# Fitting a nanobody to a STAS domain, change by change

A lysine sits at the end of a helix, flanked by an arginine and a histidine, on a STAS domain-containing protein from Acidobacteriota. That helix and the strand beside it form the site for the nanobody (VHH) followed here.

Target sequence: MLTIGKRFEEAGAVTLSLAGKFSGGCIGELRRAIDAARRKHQQVVIDLGEVTLIDRPCLQFLADQIRRDIKLVNCPEYIQPWICRESSG

Starting nanobody: QVKLEESGGGLVQAGGSLRLSCAASGSTSSIDDVGWFRQAPGKEREFVADIEISTGQAYYADSVKGRFTIYRDNYKNTVYLQMNSLKPEDTAVYYCNAWDNGTLEEYWGQGTQVTVSS

This is the structural model for those sequences.
Amino acid sequence: MLTIGKRFEEAGAVTLSLAGKFSGGCIGELRRAIDAARRKHQQVVIDLGEVTLIDRPCLQFLADQIRRDIKLVNCPEYIQPWICRESSG
Amino acid sequence: QVKLEESGGGLVQAGGSLRLSCAASGSTSSIDDVGWFRQAPGKEREFVADIEISTGQAYYADSVKGRFTIYRDNYKNTVYLQMNSLKPEDTAVYYCNAWDNGTLEEYWGQGTQVTVSS
């Protein structure tokens, strides 16, 4: 199960903290949270520090968001090579 | 479920003021921010202002900074937008928006018309 926490930061940024299993069924929830923040002209930061599992569809989704100027922080070591390959496509 | 009802719109001369209200009802305990958007005819809906419920921290679009103030009533599920120094370009339908971070759902009101004449 994926939990999405939201935290307002200074300078118009918002952090979406993901915890648990980020699988393809959870993309819609994260997309809605991202879209709501972007409509408010907020810089979105996605914190992956508590993610325990992430599948390929979710990796591709994150790569797409990086191209849309969304920052990722605290990426687990096991996804870093994958995220670089997906985001360069 | 959450229902949002806007009020306070109307016709005002340039330089005037209006206060919009957004009353929230239903299951509001996990609403974490409430804000305002506006849409003029033939244009995309644009962000105006937002307030974080727990802290009272407010954000504004550059076009309204210094003229508009968003705030909430501590005793009601109501958020206000005080609009001062109104300009004809502020003419739009204003929509209340709420984000429920418990359910990960976004809610919109039906809109209230603001018309600023020169």
């Amino acid at each position: 199960m994926l939990t999405i926490g939201k935290r307002f930061e200074e300078a118009g940024a918002v952090t979406l903290s993901l915890a648990g299993k980020f699988s393809g069924g959870c993309i819609g929830e994260l997309r809605r949270a991202i879209d709501a923040a972007r409509r408010k002209h907020q810089q979105v930061v996605i914190d992956l520090g508590e993610v325990t599992l992430i599948d390929r569809p979710c990796l591709q989704f994150l790569a797409d968001q990086i191209r849309r100027d969304i920052k990722l922080v605290n990426c687990p070591e096991y996804i870093q090579p994958w995220i670089c390959r997906e985001s360069s496509g | 479920q959450v229902k949002l009802e806007e009020s306070g719109g109307g016709l005002v001369q340039a330089g005037g003021s209006l206060r919009l209200s957004c009353a929230a009802s239903g299951s509001t305990s996990s609403i974490d921010d409430v804000g305002w958007f506006r849409q003029a005819p033939g244009k995309e809906r644009e962000f105006v202002a937002d307030i974080e419920i727990s802290t009272g921290q407010a954000y504004y679009a550059d076009s309204v900074k210094g003229r508009f103030t968003i705030y909430r009533d501590n005793y009601k599920n109501t958020v206000y937008l005080q609009m001062n120094s109104l300009k004809p370009e502020d003419t739009a339908v204003y929509y209340c928006n709420a984000w429920d971070n418990g359910t990960l759902e976004e809610y919109w009101g039906q809109g209230t018309q603001v018309t600023v004449s020169s």

All structures and effects come from computational prediction, and none has been confirmed by experiment. Numbering runs sequentially along each chain and follows no antibody scheme.

The lysine is target K40. In the starting model it forms salt bridges with binder D33 and D50, while the framework residues F37 and F47 lie against it. CDR2 also reaches target F8 and G12, and CDR3 spans the helix and strand. Each step alters the parent, meaning the best design so far.

## Step 1: D50Y

Problem: What happens when an aspartate in CDR2 becomes tyrosine?

Solution: D50Y is expected to reduce affinity sharply. Binder D50 forms a salt bridge with target K40, whereas the variant cannot be placed reliably on the target. Lost charge, added bulk or both may be responsible.

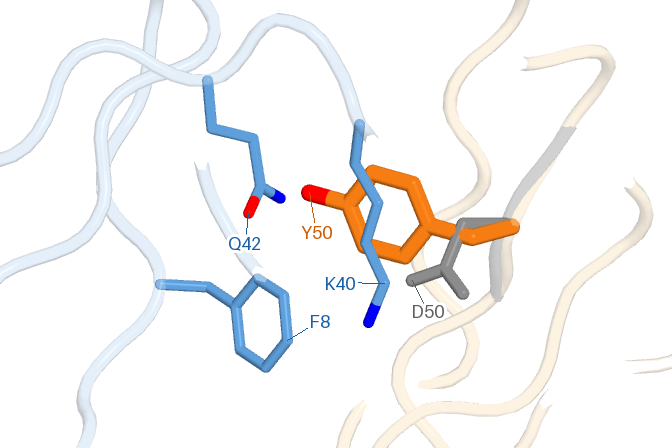
D50Y overlaid on the parent's pose, with the old side chain gray, the new one orange and target F8, K40 and Q42 blue. Here and below, any dashes link polar atoms that lie close in one sampled model; the description keeps to bonds found in a majority of the models.

## Step 2: D32N

Problem: How does a neutral amide compare with an acid in CDR1?

Solution: Predicted affinity decreases steeply with D32N. Binder D32 only grazes target K6 and F8, so direct contacts do not explain why the binding mode becomes uncertain. Longer-range attraction to the lysine may matter.

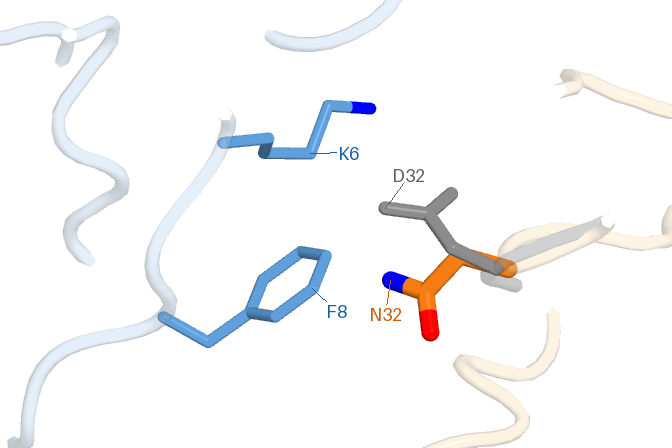
D32N beside target K6 and F8.

## Step 3: W99E

Problem: What does glutamate do in place of the CDR3 tryptophan?

Solution: W99E brings a large decrease in predicted affinity. The tryptophan covers target K6, R32, A33 and A36, and without it no dependable complex emerges. Glutamate probably cannot replace a broad ring lying over small, nonpolar alanines, even with positive charges nearby.

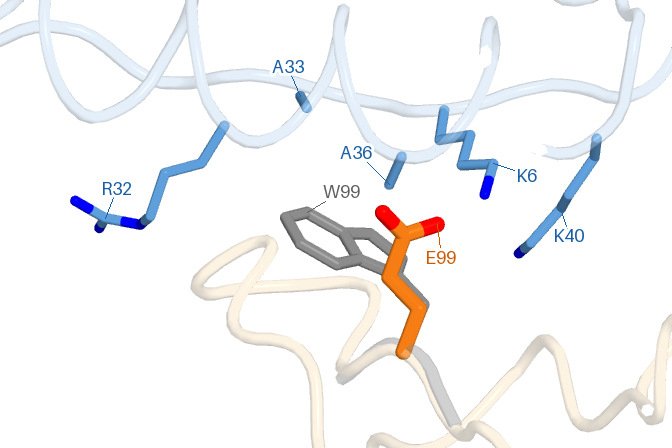
W99E overlaid on the parent's pose, with target K6, R32, A33 and A36.

## Step 4: D50Y+Y59E

Problem: What if CDR2 gives up an acid at one position and gains one at another?

Solution: D50Y+Y59E is expected to reduce affinity greatly. In the parent, D50 pairs with target K40 and Y59 rests on target G12, but the variant's placement is uncertain. The new acid does not rescue D50Y, and the starting design remains the parent.

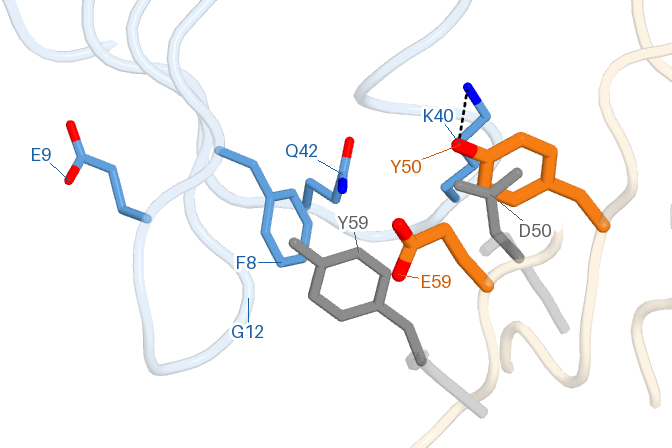
D50Y+Y59E near target F8, G12 and K40.

## Step 5: L104V

Problem: How does a shorter hydrophobic side chain fare in CDR3?

Solution: Predicted affinity increases, and L104V is carried forward. Valine gives up leucine's contact with target I4 but keeps the packing against E29 and the backbone hydrogen bond to R32. These contacts offer no clear reason for the gain.

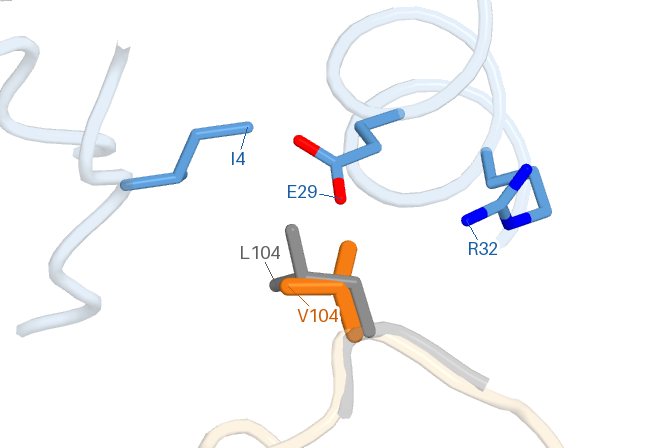
L104V with target I4, E29 and R32.

## Step 6: D33E

Problem: What follows from lengthening a CDR1 acid by one carbon?

Solution: In this parent, D33E is expected to reduce affinity severely. Binder D33 bridges target K6 and K40 and touches F8, while the variant finds no convincing position. Charge is unchanged, which suggests that the longer side chain fits poorly among its present neighbours.

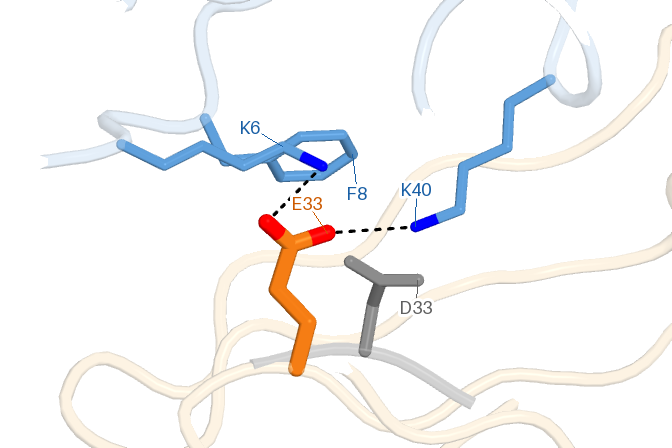
D33E with target K6, F8 and K40.

## Step 7: Y59R+E106Y

Problem: How does the design respond to gaining an arginine in CDR2 and trading a CDR3 acid for tyrosine?

Solution: Predicted affinity falls a long way with Y59R+E106Y. The parent's Y59 touches target G12 and its E106 pairs with target R39; the variant's contacts cannot be trusted. A more positive binder may suit this basic site poorly, though neither change is isolated.

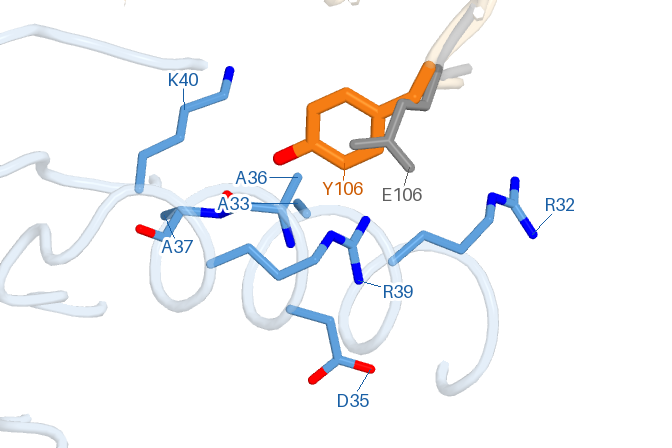
E106Y overlaid on the parent's pose, near target A36, R39 and K40.

## Step 8: E52V

Problem: What comes of exchanging a CDR2 glutamate for valine?

Solution: E52V is expected to enhance affinity and joins the parent. Both side chains lie against target F8. A phenyl ring offers no countercharge to a carboxylate, so a small hydrophobic group is plausibly the better neighbour.

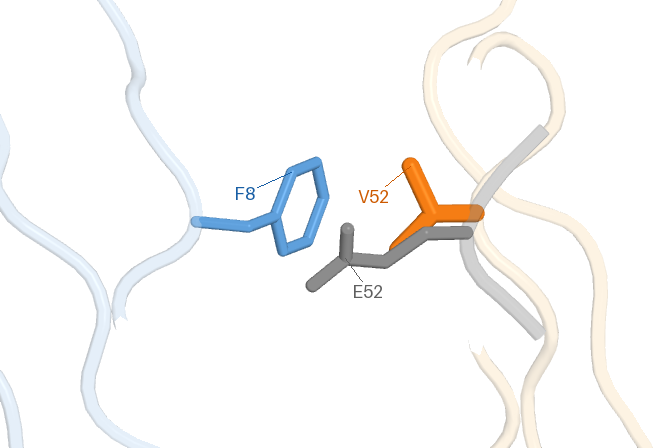
E52V against target F8.

## Step 9: E106S

Problem: What is the effect of a small, neutral serine in place of glutamate in CDR3?

Solution: E106S decreases predicted affinity heavily. Serine cannot reproduce the salt bridge from binder E106 to target R39, and the modelled complex becomes unreliable. Step 7 also removes this acid, and both results suggest that the charge pair is an anchor.

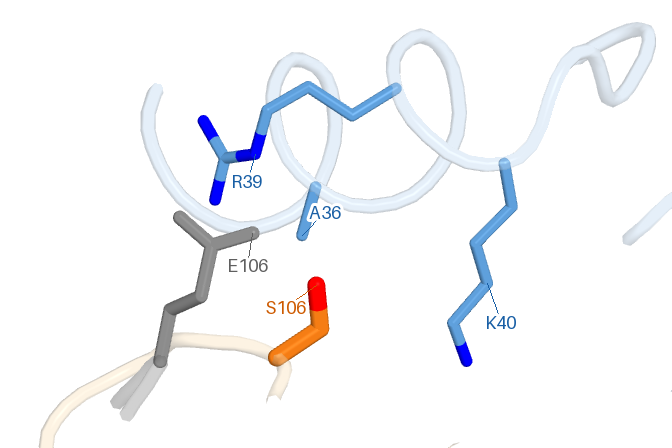
E106S with target A36, R39 and K40.

## Step 10: D33E+D50T

Problem: What happens when a longer acid in CDR1 comes with threonine in CDR2?

Solution: Predicted affinity increases, making D33E+D50T the new parent. Binder E33 keeps the salt bridges to target K6 and K40 and the contact with F8, adding packing against K40 and a hydrogen bond to H41. Binder T50 still touches target K40, without a salt bridge.

D33E alone fares badly in step 6, where binder positions 50 and 52 are both acidic. Both are now neutral, which may let glutamate reach the lysine with less repulsion. The share owed to each change is unknown.

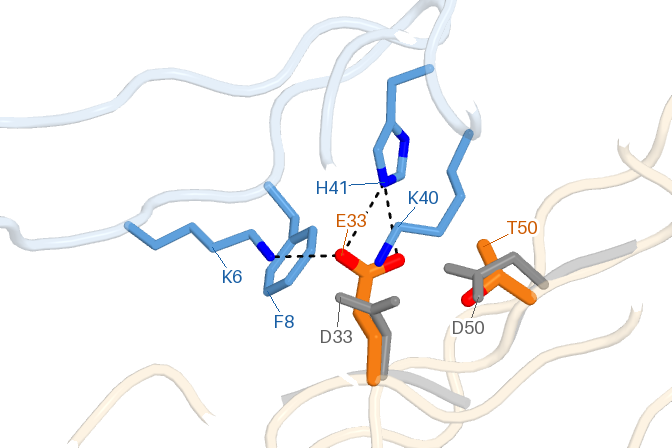
D33E+D50T with target K6, F8, K40 and H41.

## Step 11: V104K

Problem: How does a long, positive side chain compare with valine in CDR3?

Solution: V104K leaves predicted affinity essentially unchanged, so the parent keeps valine. Lysine preserves the contacts with target E29 and R32, touches I4 and hydrogen-bonds to its backbone. However, binder N101 loses its own bond to that backbone, which may cancel the benefit.

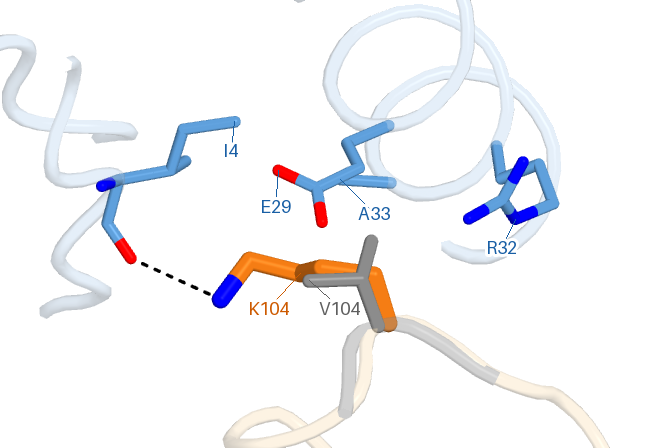
V104K among target I4, E29 and R32.

## Step 12: V104Y

Problem: What does an aromatic ring do at the same position?

Solution: V104Y is expected to enhance affinity and is kept. Like lysine, tyrosine adds packing against target I4 and a hydrogen bond to its backbone while holding on to E29 and R32. This time binder N101 keeps its bond too, a plausible reason for the difference.

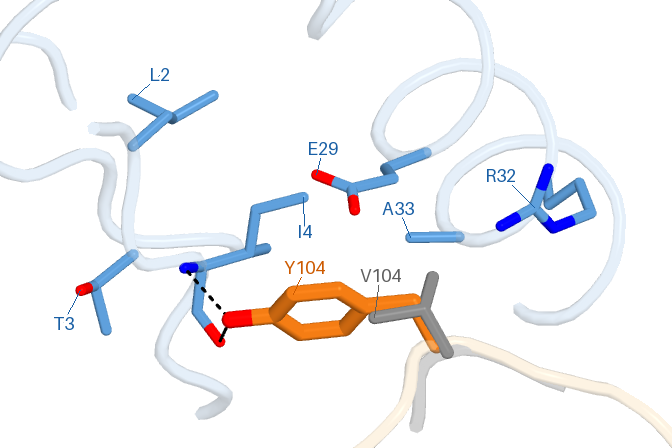
V104Y among target I4, E29 and R32.

## Step 13: Y59D

Problem: What if a CDR2 tyrosine becomes aspartate?

Solution: Predicted affinity decreases sharply with Y59D. Binder Y59 now lies against target G12 and H41, and the variant has no well-defined binding mode. A short, charged side chain probably cannot cover these loop residues as the ring does.

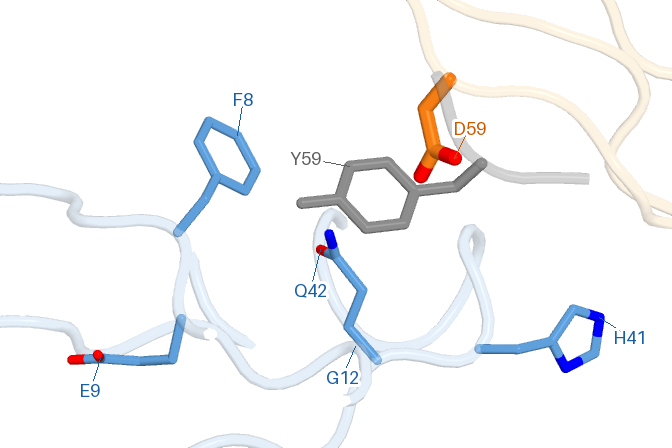
Y59D near target E9, G12 and H41.

## Step 14: V52M

Problem: How does a longer, flexible hydrophobic side chain fare in CDR2?

Solution: V52M is expected to reduce affinity, so valine stays. Methionine reaches target K6 as well as F8, and binder T50, Q57 and Y59 gain contact with F8. Meanwhile binder D32 stops packing against target K6, and E33 loses its packing and hydrogen bond with target H41. The new contacts seem to be worth less than those they displace.

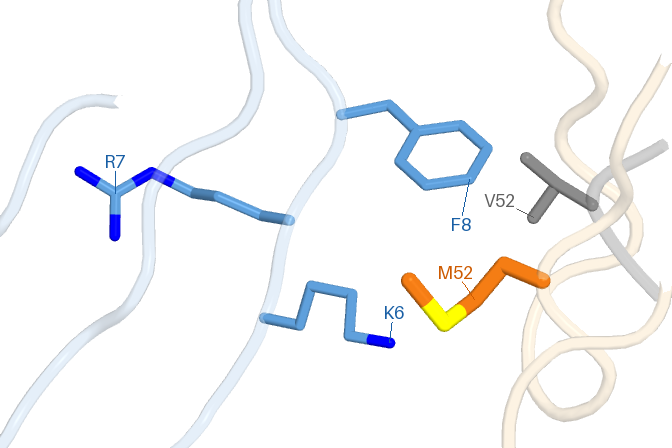
V52M beside target K6, R7 and F8.

## Step 15: D32I+E33M

Problem: What results from making both CDR1 acids hydrophobic?

Solution: A large decrease in predicted affinity follows D32I+E33M. In the parent, D32 now forms a salt bridge with target K6, and E33 pairs with both K6 and K40. Neither replacement can balance a lysine's charge, which may be why no reliable complex appears.

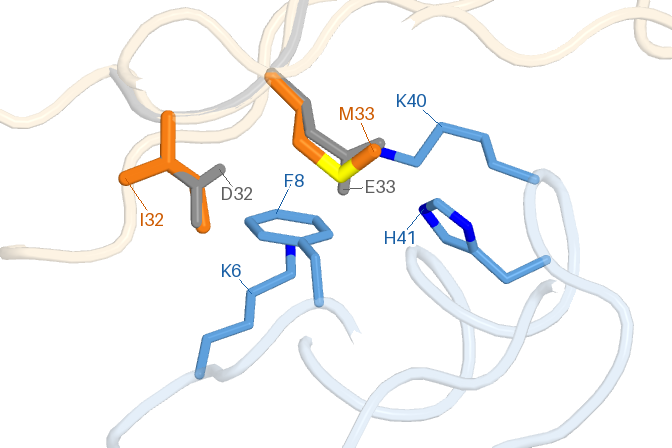
D32I+E33M overlaid on the parent's pose, with target K6, F8, K40 and H41.

## Step 16: D32Y

Problem: What if only the first of those acids changes, to tyrosine?

Solution: D32Y is expected to reduce affinity greatly. It removes a charged partner of target K6 and leaves the nanobody's position in doubt. Together with D32N, this points to a need for negative charge here.

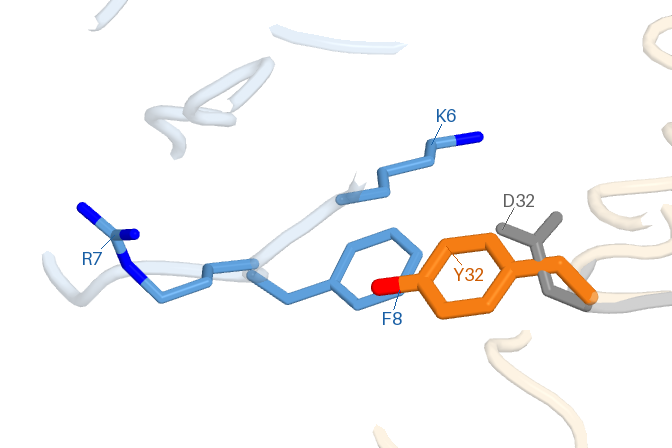
D32Y overlaid on the parent's pose, beside target K6, R7 and F8.

## Step 17: E33Q

Problem: What if only the second changes, to its matching amide?

Solution: Predicted affinity drops steeply with E33Q, and the model gives no trustworthy arrangement. Glutamine has nearly the same shape and could still hydrogen-bond to target H41, but it cannot form salt bridges with K6 and K40. Charge is the likely missing ingredient.

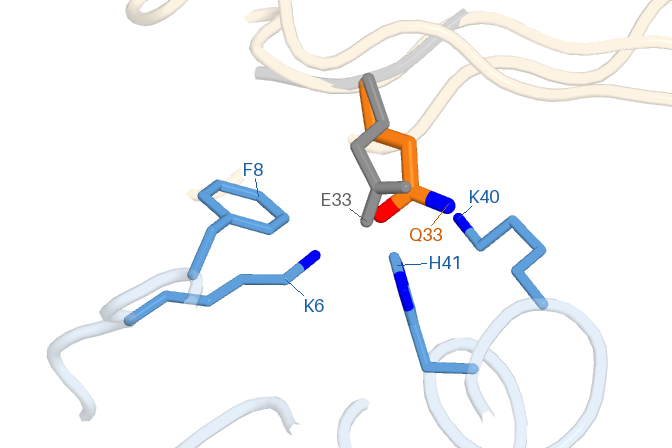
E33Q overlaid on the parent's pose, with target K6, F8, K40 and H41.

## Step 18: V52E+Y59S

Problem: What happens when CDR2 regains its glutamate and trades tyrosine for serine?

Solution: V52E+Y59S is expected to reduce affinity severely, and the parent stands. Binder V52 touches target F8, and Y59 touches G12 and H41, but neither replacement keeps a consistent hold on the target. The nanobody shifts, and its E33 loses contact with target H41. Either change could contribute.

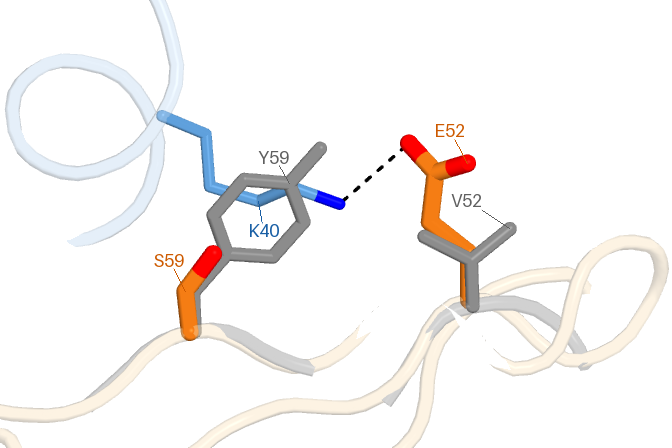
V52E+Y59S with target K40, the parent overlaid on the new pose.

## The final design

The best design carries D33E+D50T+E52V+L104Y. Its predicted affinity is far higher than the starting nanobody's, and its interface is modelled with confidence.

Final sequence: QVKLEESGGGLVQAGGSLRLSCAASGSTSSIDEVGWFRQAPGKEREFVATIVISTGQAYYADSVKGRFTIYRDNYKNTVYLQMNSLKPEDTAVYYCNAWDNGTYEEYWGQGTQVTVSS

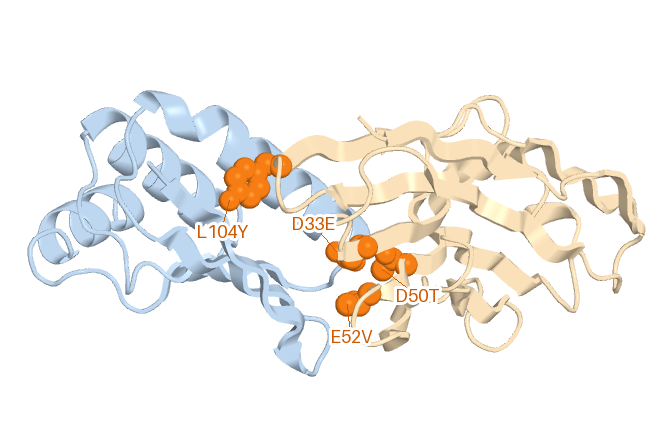
The whole final complex, with the target pale blue, the binder pale orange and side chains that differ from the start as orange spheres.

## What this target wants

The predictions favor acids facing the target's basic residues: binder D32 for K6, E33 for K6 and K40, and E106 for R39. Glutamate at binder position 33 is favored alongside neutral T50 and V52, but not when both of those positions are acidic.

Around these charges, the models favor fitted packing. Binder W99 covers the target helix at A33 and A36, F37 and F47 meet target K40, compact V52 sits on target F8, and Y59 covers target G12 and H41. Binder position 104 accepts several side chains, with tyrosine preferred, perhaps because it joins N101 in bonding to the backbone of target I4.

The predictions argue against neutralizing the binder's acids at 32, 33 or 106, replacing the rings at 59 or 99 with smaller polar groups, and placing tyrosine at 50 or methionine at 52.